# Substitutions in a minibinder against a bacterial VOC family protein

The target is a bacterial VOC family protein with this sequence: MSIVLDHTIIPATDKVAAATFFAELMGLAVSAPSGPFVPVRVNDDLTFDFDDRGRVEPGHYAFRVDDDTFDAVLARLATWPAVEYGSGPEHGWDRRINHLAGGRGVYVHAPDGHSYELLTA

The starting minibinder is: QRPLGYRDLPLRSQQTIHHVARGARLLSPAVRRELDRLQRRLDRAMLRGDGRAVRAVLRRMVAVVERAAARRLRAAQ

Here is the predicted structure of the unmutated complex.
Amino acid sequence: MSIVLDHTIIPATDKVAAATFFAELMGLAVSAPSGPFVPVRVNDDLTFDFDDRGRVEPGHYAFRVDDDTFDAVLARLATWPAVEYGSGPEHGWDRRINHLAGGRGVYVHAPDGHSYELLTA
Amino acid sequence: QRPLGYRDLPLRSQQTIHHVARGARLLSPAVRRELDRLQRRLDRAMLRGDGRAVRAVLRRMVAVVERAAARRLRAAQ
Repeated sequence: MSIVLDHTIIPATDKVAAATFFAELMGLAVSAPSGPFVPVRVNDDLTFDFDDRGRVEPGHYAFRVDDDTFDAVLARLATWPAVEYGSGPEHGWDRRINHLAGGRGVYVHAPDGHSYELLTA
Repeated sequence: QRPLGYRDLPLRSQQTIHHVARGARLLSPAVRRELDRLQRRLDRAMLRGDGRAVRAVLRRMVAVVERAAARRLRAAQ
């Protein structure tokens, strides 16, 4: 593989809170601050750098995950009644998952307005 | 009204288009033809600038792909 996304800047209203939300959701750890960023290492190749110095335009970030990760995320969401999640865009935040593409999928609404989508297929 | 482009749509509608595209990967030819007809209706609604019609067509497209997915899930059980 000759091209790999190494990092991306994720806009946030509060970078510590946003990084913490994302890390807790995904079962990851927040790394030590790096310059203006609060980083979360998503996998061996990719870092999300949370940054709160600019405007936050809601974005959509989709992740292919294994079944164990999906199960763990869904179990955590079940204990977080204030966190919105759902089966897909036209269903609101219905607290259900989908089986759209042969596996499982879910959309999670972050406090900053971003959507985090998890897919097993 | 003026034509709507993809970027004129709310983020939720853009997400719906991608959701439908993912669901369309596993469709039978007959269901894919149904979705193609809906795509043409979507294109026309966007050309007219008719945001209400765009949302209505997108909801129908979601229903098509999700019903197909539900059938596949039941068949695998």

All structures and binding effects described here are model predictions, not experimental findings.

(1) The first design, R12->P/H19->N/V62->P, replaces binder residues touching target P89 and W93 (R12), P89, L100 and Y107 (H19), and E90 (V62). It scores far below the start. No reliable complex emerges, possibly because the prolines disrupt helices 1 and 3.

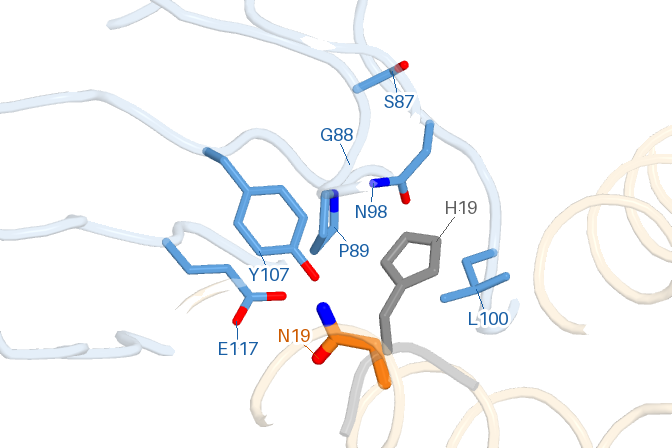
H19->N overlaid on the earlier pose near target P89, L100 and Y107, with the old side chain gray, the new one orange and target residues blue. Each close-up shows one of several predicted models, with close polar atoms joined by dashes; the discussion ignores those that don't recur across predictions.

(2) R22->E/G23->Y/L26->N alters the end of helix 1 and the following loop. R22 meets target L119 and A121, G23 grazes target L100, and L26 rests against target A101. Predicted binding is much weaker. The binder cannot be placed with confidence, so no single substitution can be blamed.

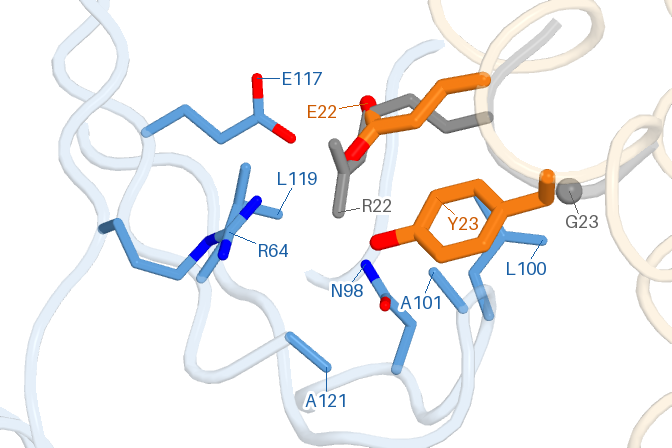
R22->E/G23->Y overlaid on the earlier pose near target R64, L100 and E117.

(3) H19->M replaces a ring that lies against target P89, L100 and Y107 and hydrogen-bonds to the last. The design scores below the start. Methionine keeps those neighbors, but lacks the hydrogen bond, and its flexible chain may fit less snugly than a ring.

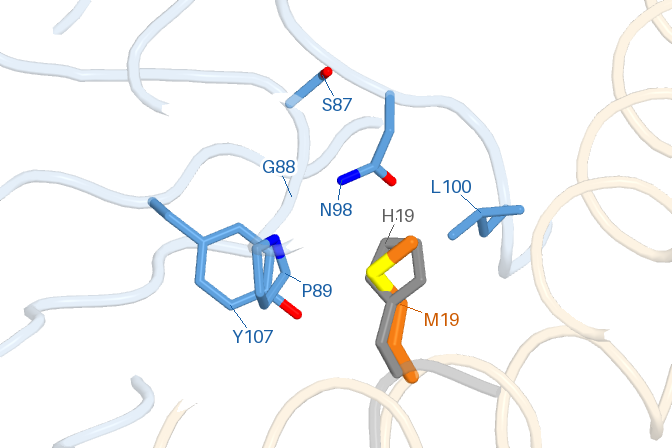
H19->M beside target P89, L100 and Y107.

(4) H19->Y changes the same histidine facing target P89, L100 and Y107. Predicted binding is stronger, and this becomes the working design. Tyrosine also reaches target G88, although the hydrogen bond is lost and binder V62 loosens from target E90. A larger aromatic ring probably covers this mostly nonpolar patch better.

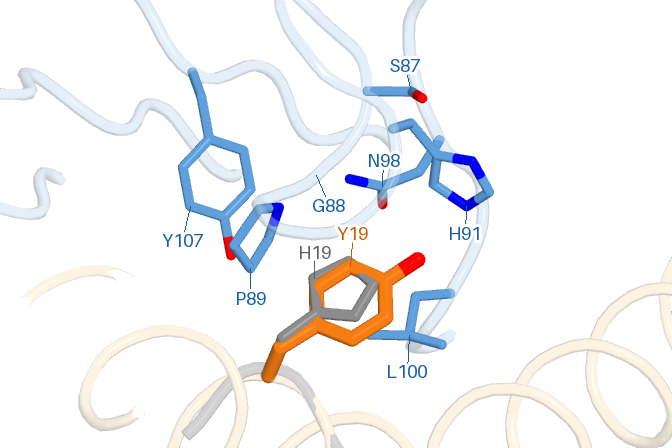
H19->Y beside target G88, P89, L100 and Y107.

(5) In R22->L/R25->D/A69->V, the original R22 touches target L119 and A121, R25 sits near the similarly charged target R64, and A69 meets target L100. The result falls far below the working design. With no dependable pose, the cause remains open.

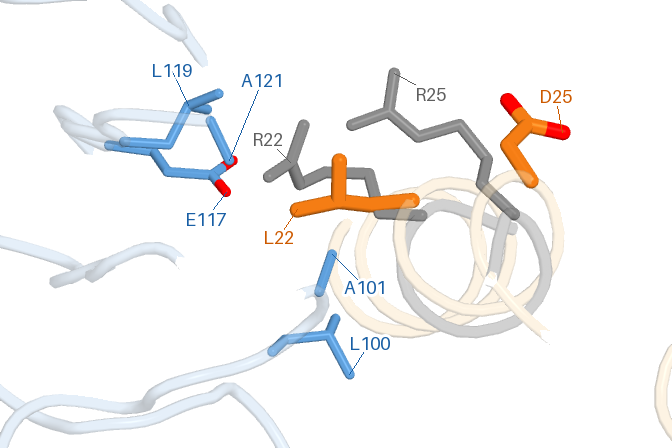
R22->L/R25->D near target A101, E117, L119 and A121.

(6) Y19->A removes the ring contacting target G88, P89, L100 and Y107. Predicted binding weakens sharply. Alanine only grazes target L100 and Y107, and binder A69 also loses the leucine, suggesting that a methyl group cannot fill this site.

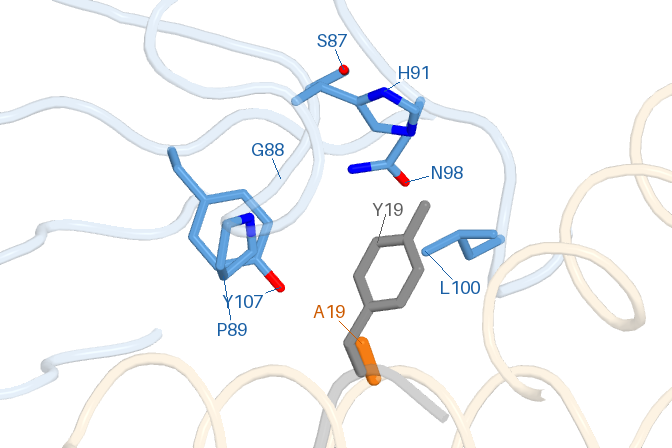
Y19->A beside target P89, L100 and Y107.

(7) R25->Y exchanges the helix 1 arginine near target R64 for a neutral aromatic residue. It scores below the working design. Y25 finds no lasting contact, and binder L26 leaves target A101, a loss that may outweigh any relief of charge repulsion.

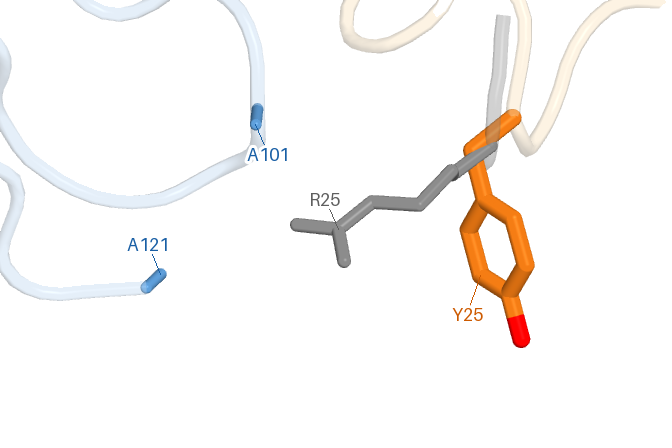
R25->Y near target A101 and A121.

(8) L11->Y/L26->V/A69->V changes residues resting on target P58, A101 and L100, respectively. Much weaker binding is predicted. Those contacts persist and Y11 adds a hydrogen bond to the target G59 backbone, while binder V65 loses target L100. These shifts do not clearly explain so large a drop.

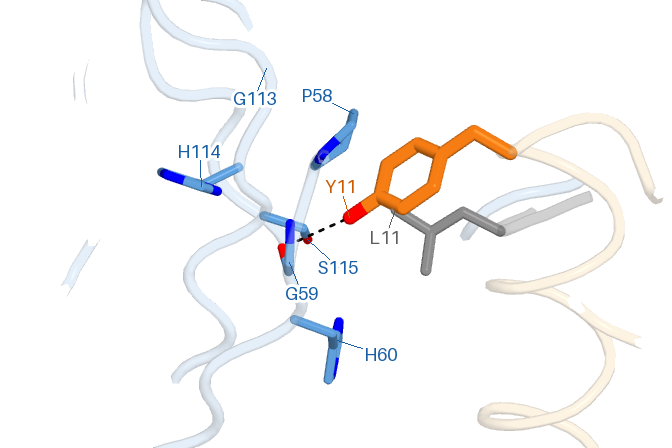
L11->Y beside target P58, G59 and H60.

(9) Y19->M/E34->R/A70->R replaces the tyrosine on target G88, P89, L100 and Y107, plus two residues without stable target contacts. The design scores far below the working design. M19 retains only target L100. Losing the ring likely contributes, although the added positive charge may also matter.

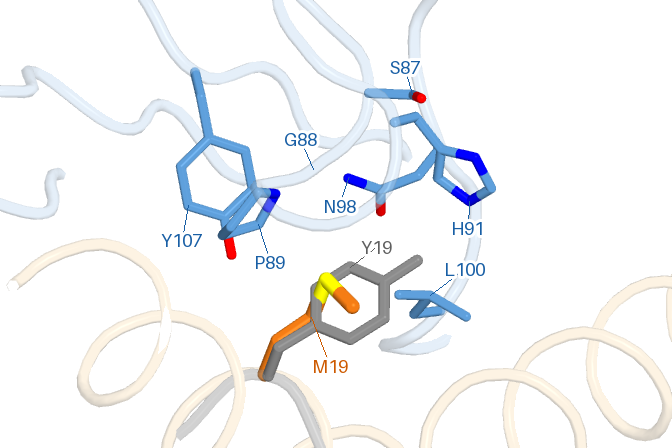
Y19->M beside target P89, L100 and Y107.

(10) L11->G/R55->N/R59->K alters the leucine on target P58 and two helix 3 arginines: R55 forms a salt bridge with target E90, which R59 merely brushes. Predicted binding is far weaker. K59 takes over the salt bridge, but G11 makes no stable contact and binder Q15 loses its hydrogen bonds to target H60 and S115. L11 may help hold Q15 in place.

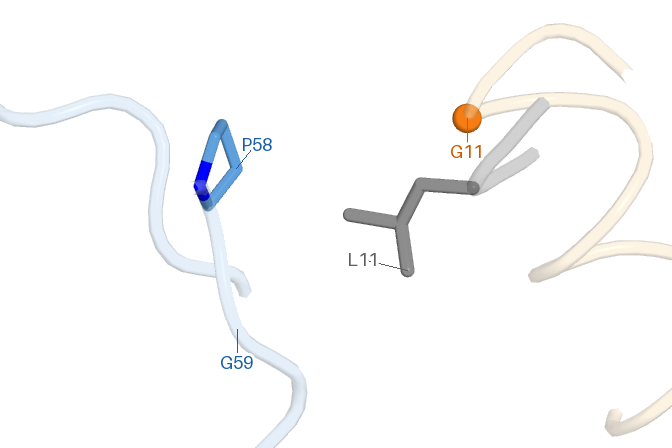
L11->G near target P58 and G59.

(11) L27->A/V62->T/A69->T changes a loop leucine without a steady target partner, a valine grazing target E90 and an alanine on target L100. It scores above the working design and replaces it. T62 settles against target E90 and T69 against target H99, while the hydrogen bond from binder R72 moves from the backbone of target L100 to that of H99. Small polar side chains may suit these polar neighbors, but no substitution is tested alone.

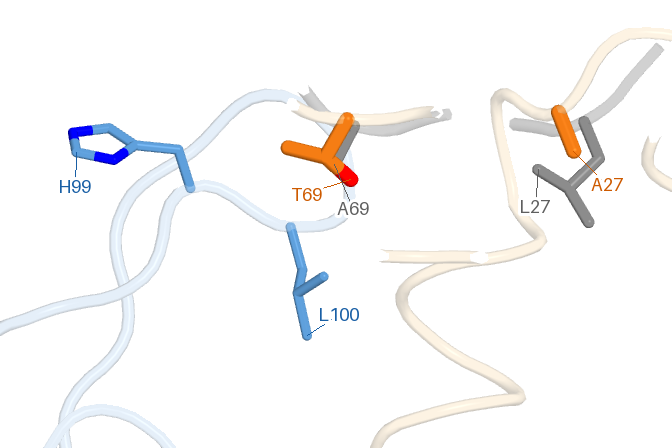
A69->T/L27->A with target H99 and L100.

(12) L11->I/T16->Y/R25->H spans helix 1, where L11 touches target P58, T16 hydrogen-bonds to target E90 and R25 now contacts target A101. Predicted binding drops steeply. Y16 keeps the hydrogen bond and adds target P89, but I11 and H25 largely disengage, and binder R55, T62 and T69 lose contacts. The bulky tyrosine may displace helix 3.

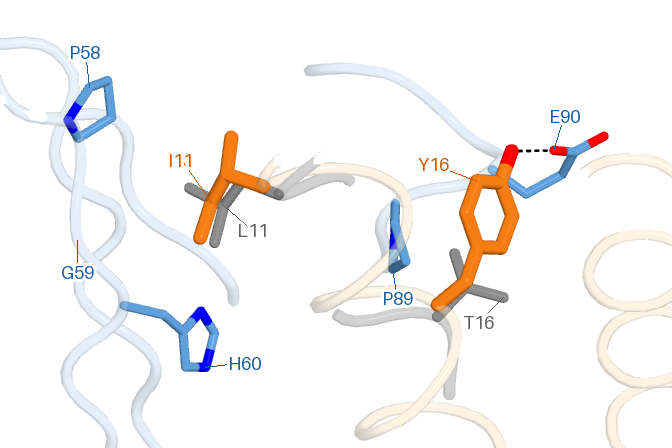
T16->Y/L11->I near target P58, P89 and E90.

(13) R22->I replaces an arginine that now lies against target L100 and L119, forms a salt bridge with target E117 and hydrogen-bonds to the target A121 backbone. This scores below the working design. Isoleucine touches only target L100 and A101, suggesting that arginine's reach and charge are useful here.

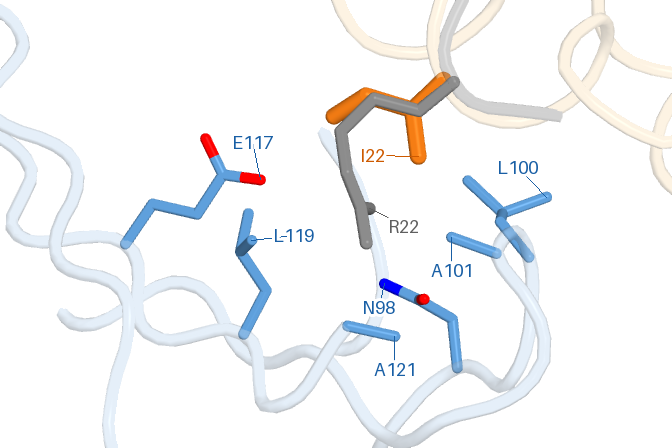
R22->I near target L100, A101, E117 and L119.

(14) L11->H/R12->Y/Q15->M changes the residues on target P58 and P89 and the glutamine hydrogen-bonded to target H60 and S115. Binding is predicted to be much weaker. H11 adds contacts with target G59 and H60, but Y12 only skims target P89. M15 meets target P89, Y107 and S115 without glutamine's hydrogen bonds, a plausible part of the loss.

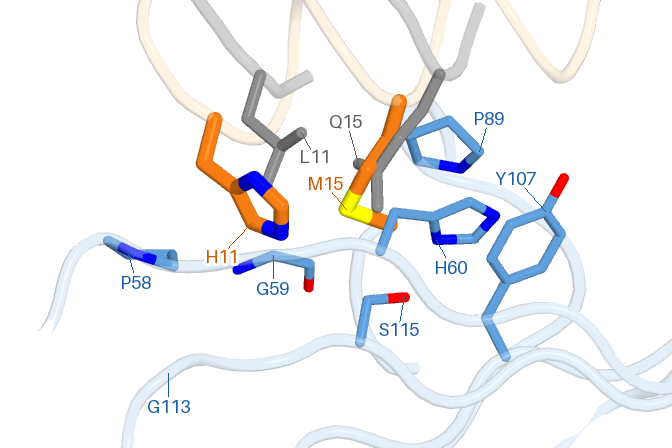
Q15->M/L11->H near target P58, H60, Y107 and S115.

(15) R12->I/R25->I/T62->H replaces residues contacting target P89, A101 and E90, respectively. The design scores below the working design. All three contacts survive and H62 hydrogen-bonds to target H91, but binder E66 stops packing against that histidine and T69 leaves target H99. The larger residue at 62 may compete with its neighbors.

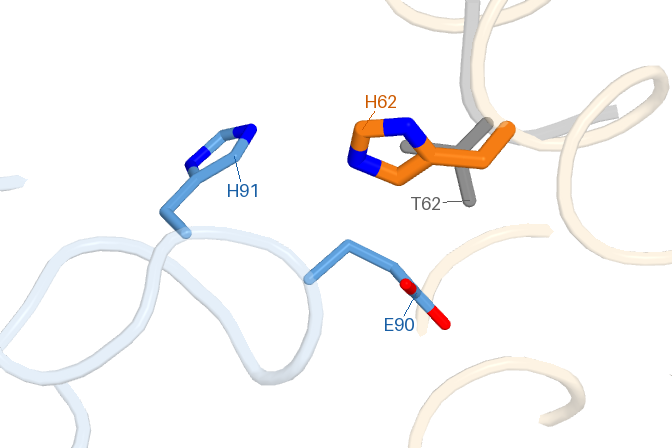
T62->H beside target E90 and H91.

(16) P10->D/D43->L/L47->Q alters one loop residue and two in helix 2, none in sustained contact with the target. Predicted binding is stronger, making this the working design. The new residues also stay off the target, so contacts do not explain the gain. One possibility is that aspartate stabilizes the start of helix 1.

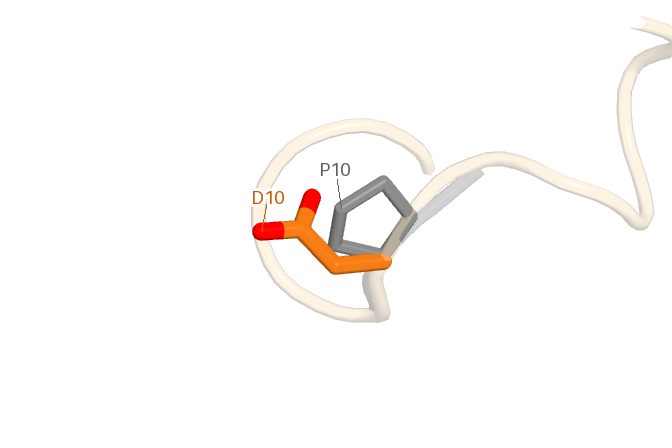
P10->D, with no target residue close enough to draw.

(17) T16->H/L26->V/T62->R changes both threonines on target E90 and the leucine on target A101. It scores far below the working design. V26 keeps its contact and R62 hydrogen-bonds to the target E90 backbone, but that glutamate loses its hydrogen bond from binder position 16 and its salt bridge with binder R55. Larger side chains may crowd this network.

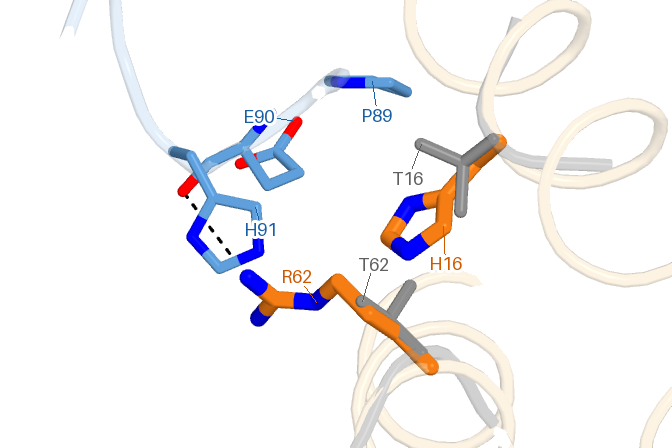
T62->R/T16->H near target P89, E90 and H91.

(18) Y19->G removes the side chain now spanning target G88, P89, N98, L100 and Y107. Predicted binding is far weaker. Glycine scarcely reaches target L100 and Y107, probably leaving the patch uncovered as alanine does, and it may also loosen the helix.

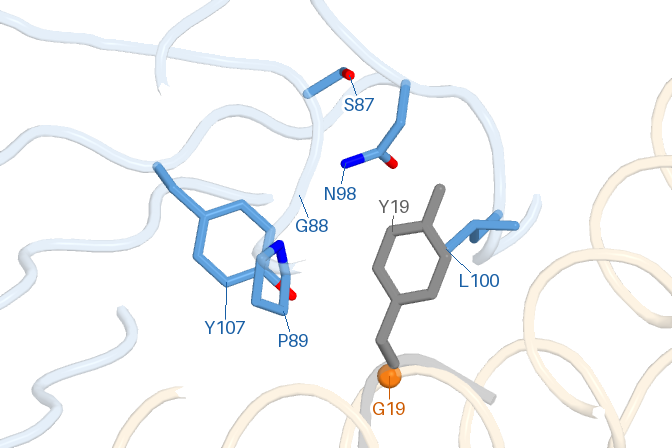
Y19->G beside target P89, N98, L100 and Y107.

Design 16 is the best overall and scores far above the start. It carries H19->Y, L27->A/V62->T/A69->T and P10->D/D43->L/L47->Q.

Its sequence is: QRPLGYRDLDLRSQQTIHYVARGARLASPAVRRELDRLQRRLLRAMQRGDGRAVRAVLRRMTAVVERATARRLRAAQ

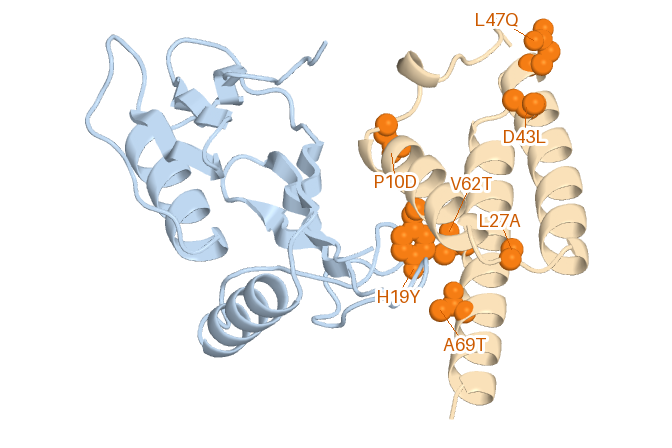
The final complex, with the target pale blue, the binder pale orange and side chains that differ from the start as orange spheres.

The predictions favor a large aromatic residue at binder position 19, covering target P89, L100 and Y107. Single substitutions also support arginine over isoleucine at 22, where it reaches target E117, and over tyrosine at 25, despite nearby target R64.

Evidence elsewhere comes from combined substitutions and is less certain. It favors leucines at binder positions 11 and 26 against target P58 and A101, and glutamine at 15 for hydrogen bonds to target H60 and S115. Target E90 appears best served by compact threonines at binder positions 16 and 62 with a salt bridge from R55, while binder E66, T69 and L73 cover target H91 and H99.

The predictions disfavor shrinking binder residue 19 and, more tentatively, placing prolines within helices or bulky side chains around target E90. An added hydrogen bond is no assurance of stronger predicted binding when existing contacts are lost alongside it.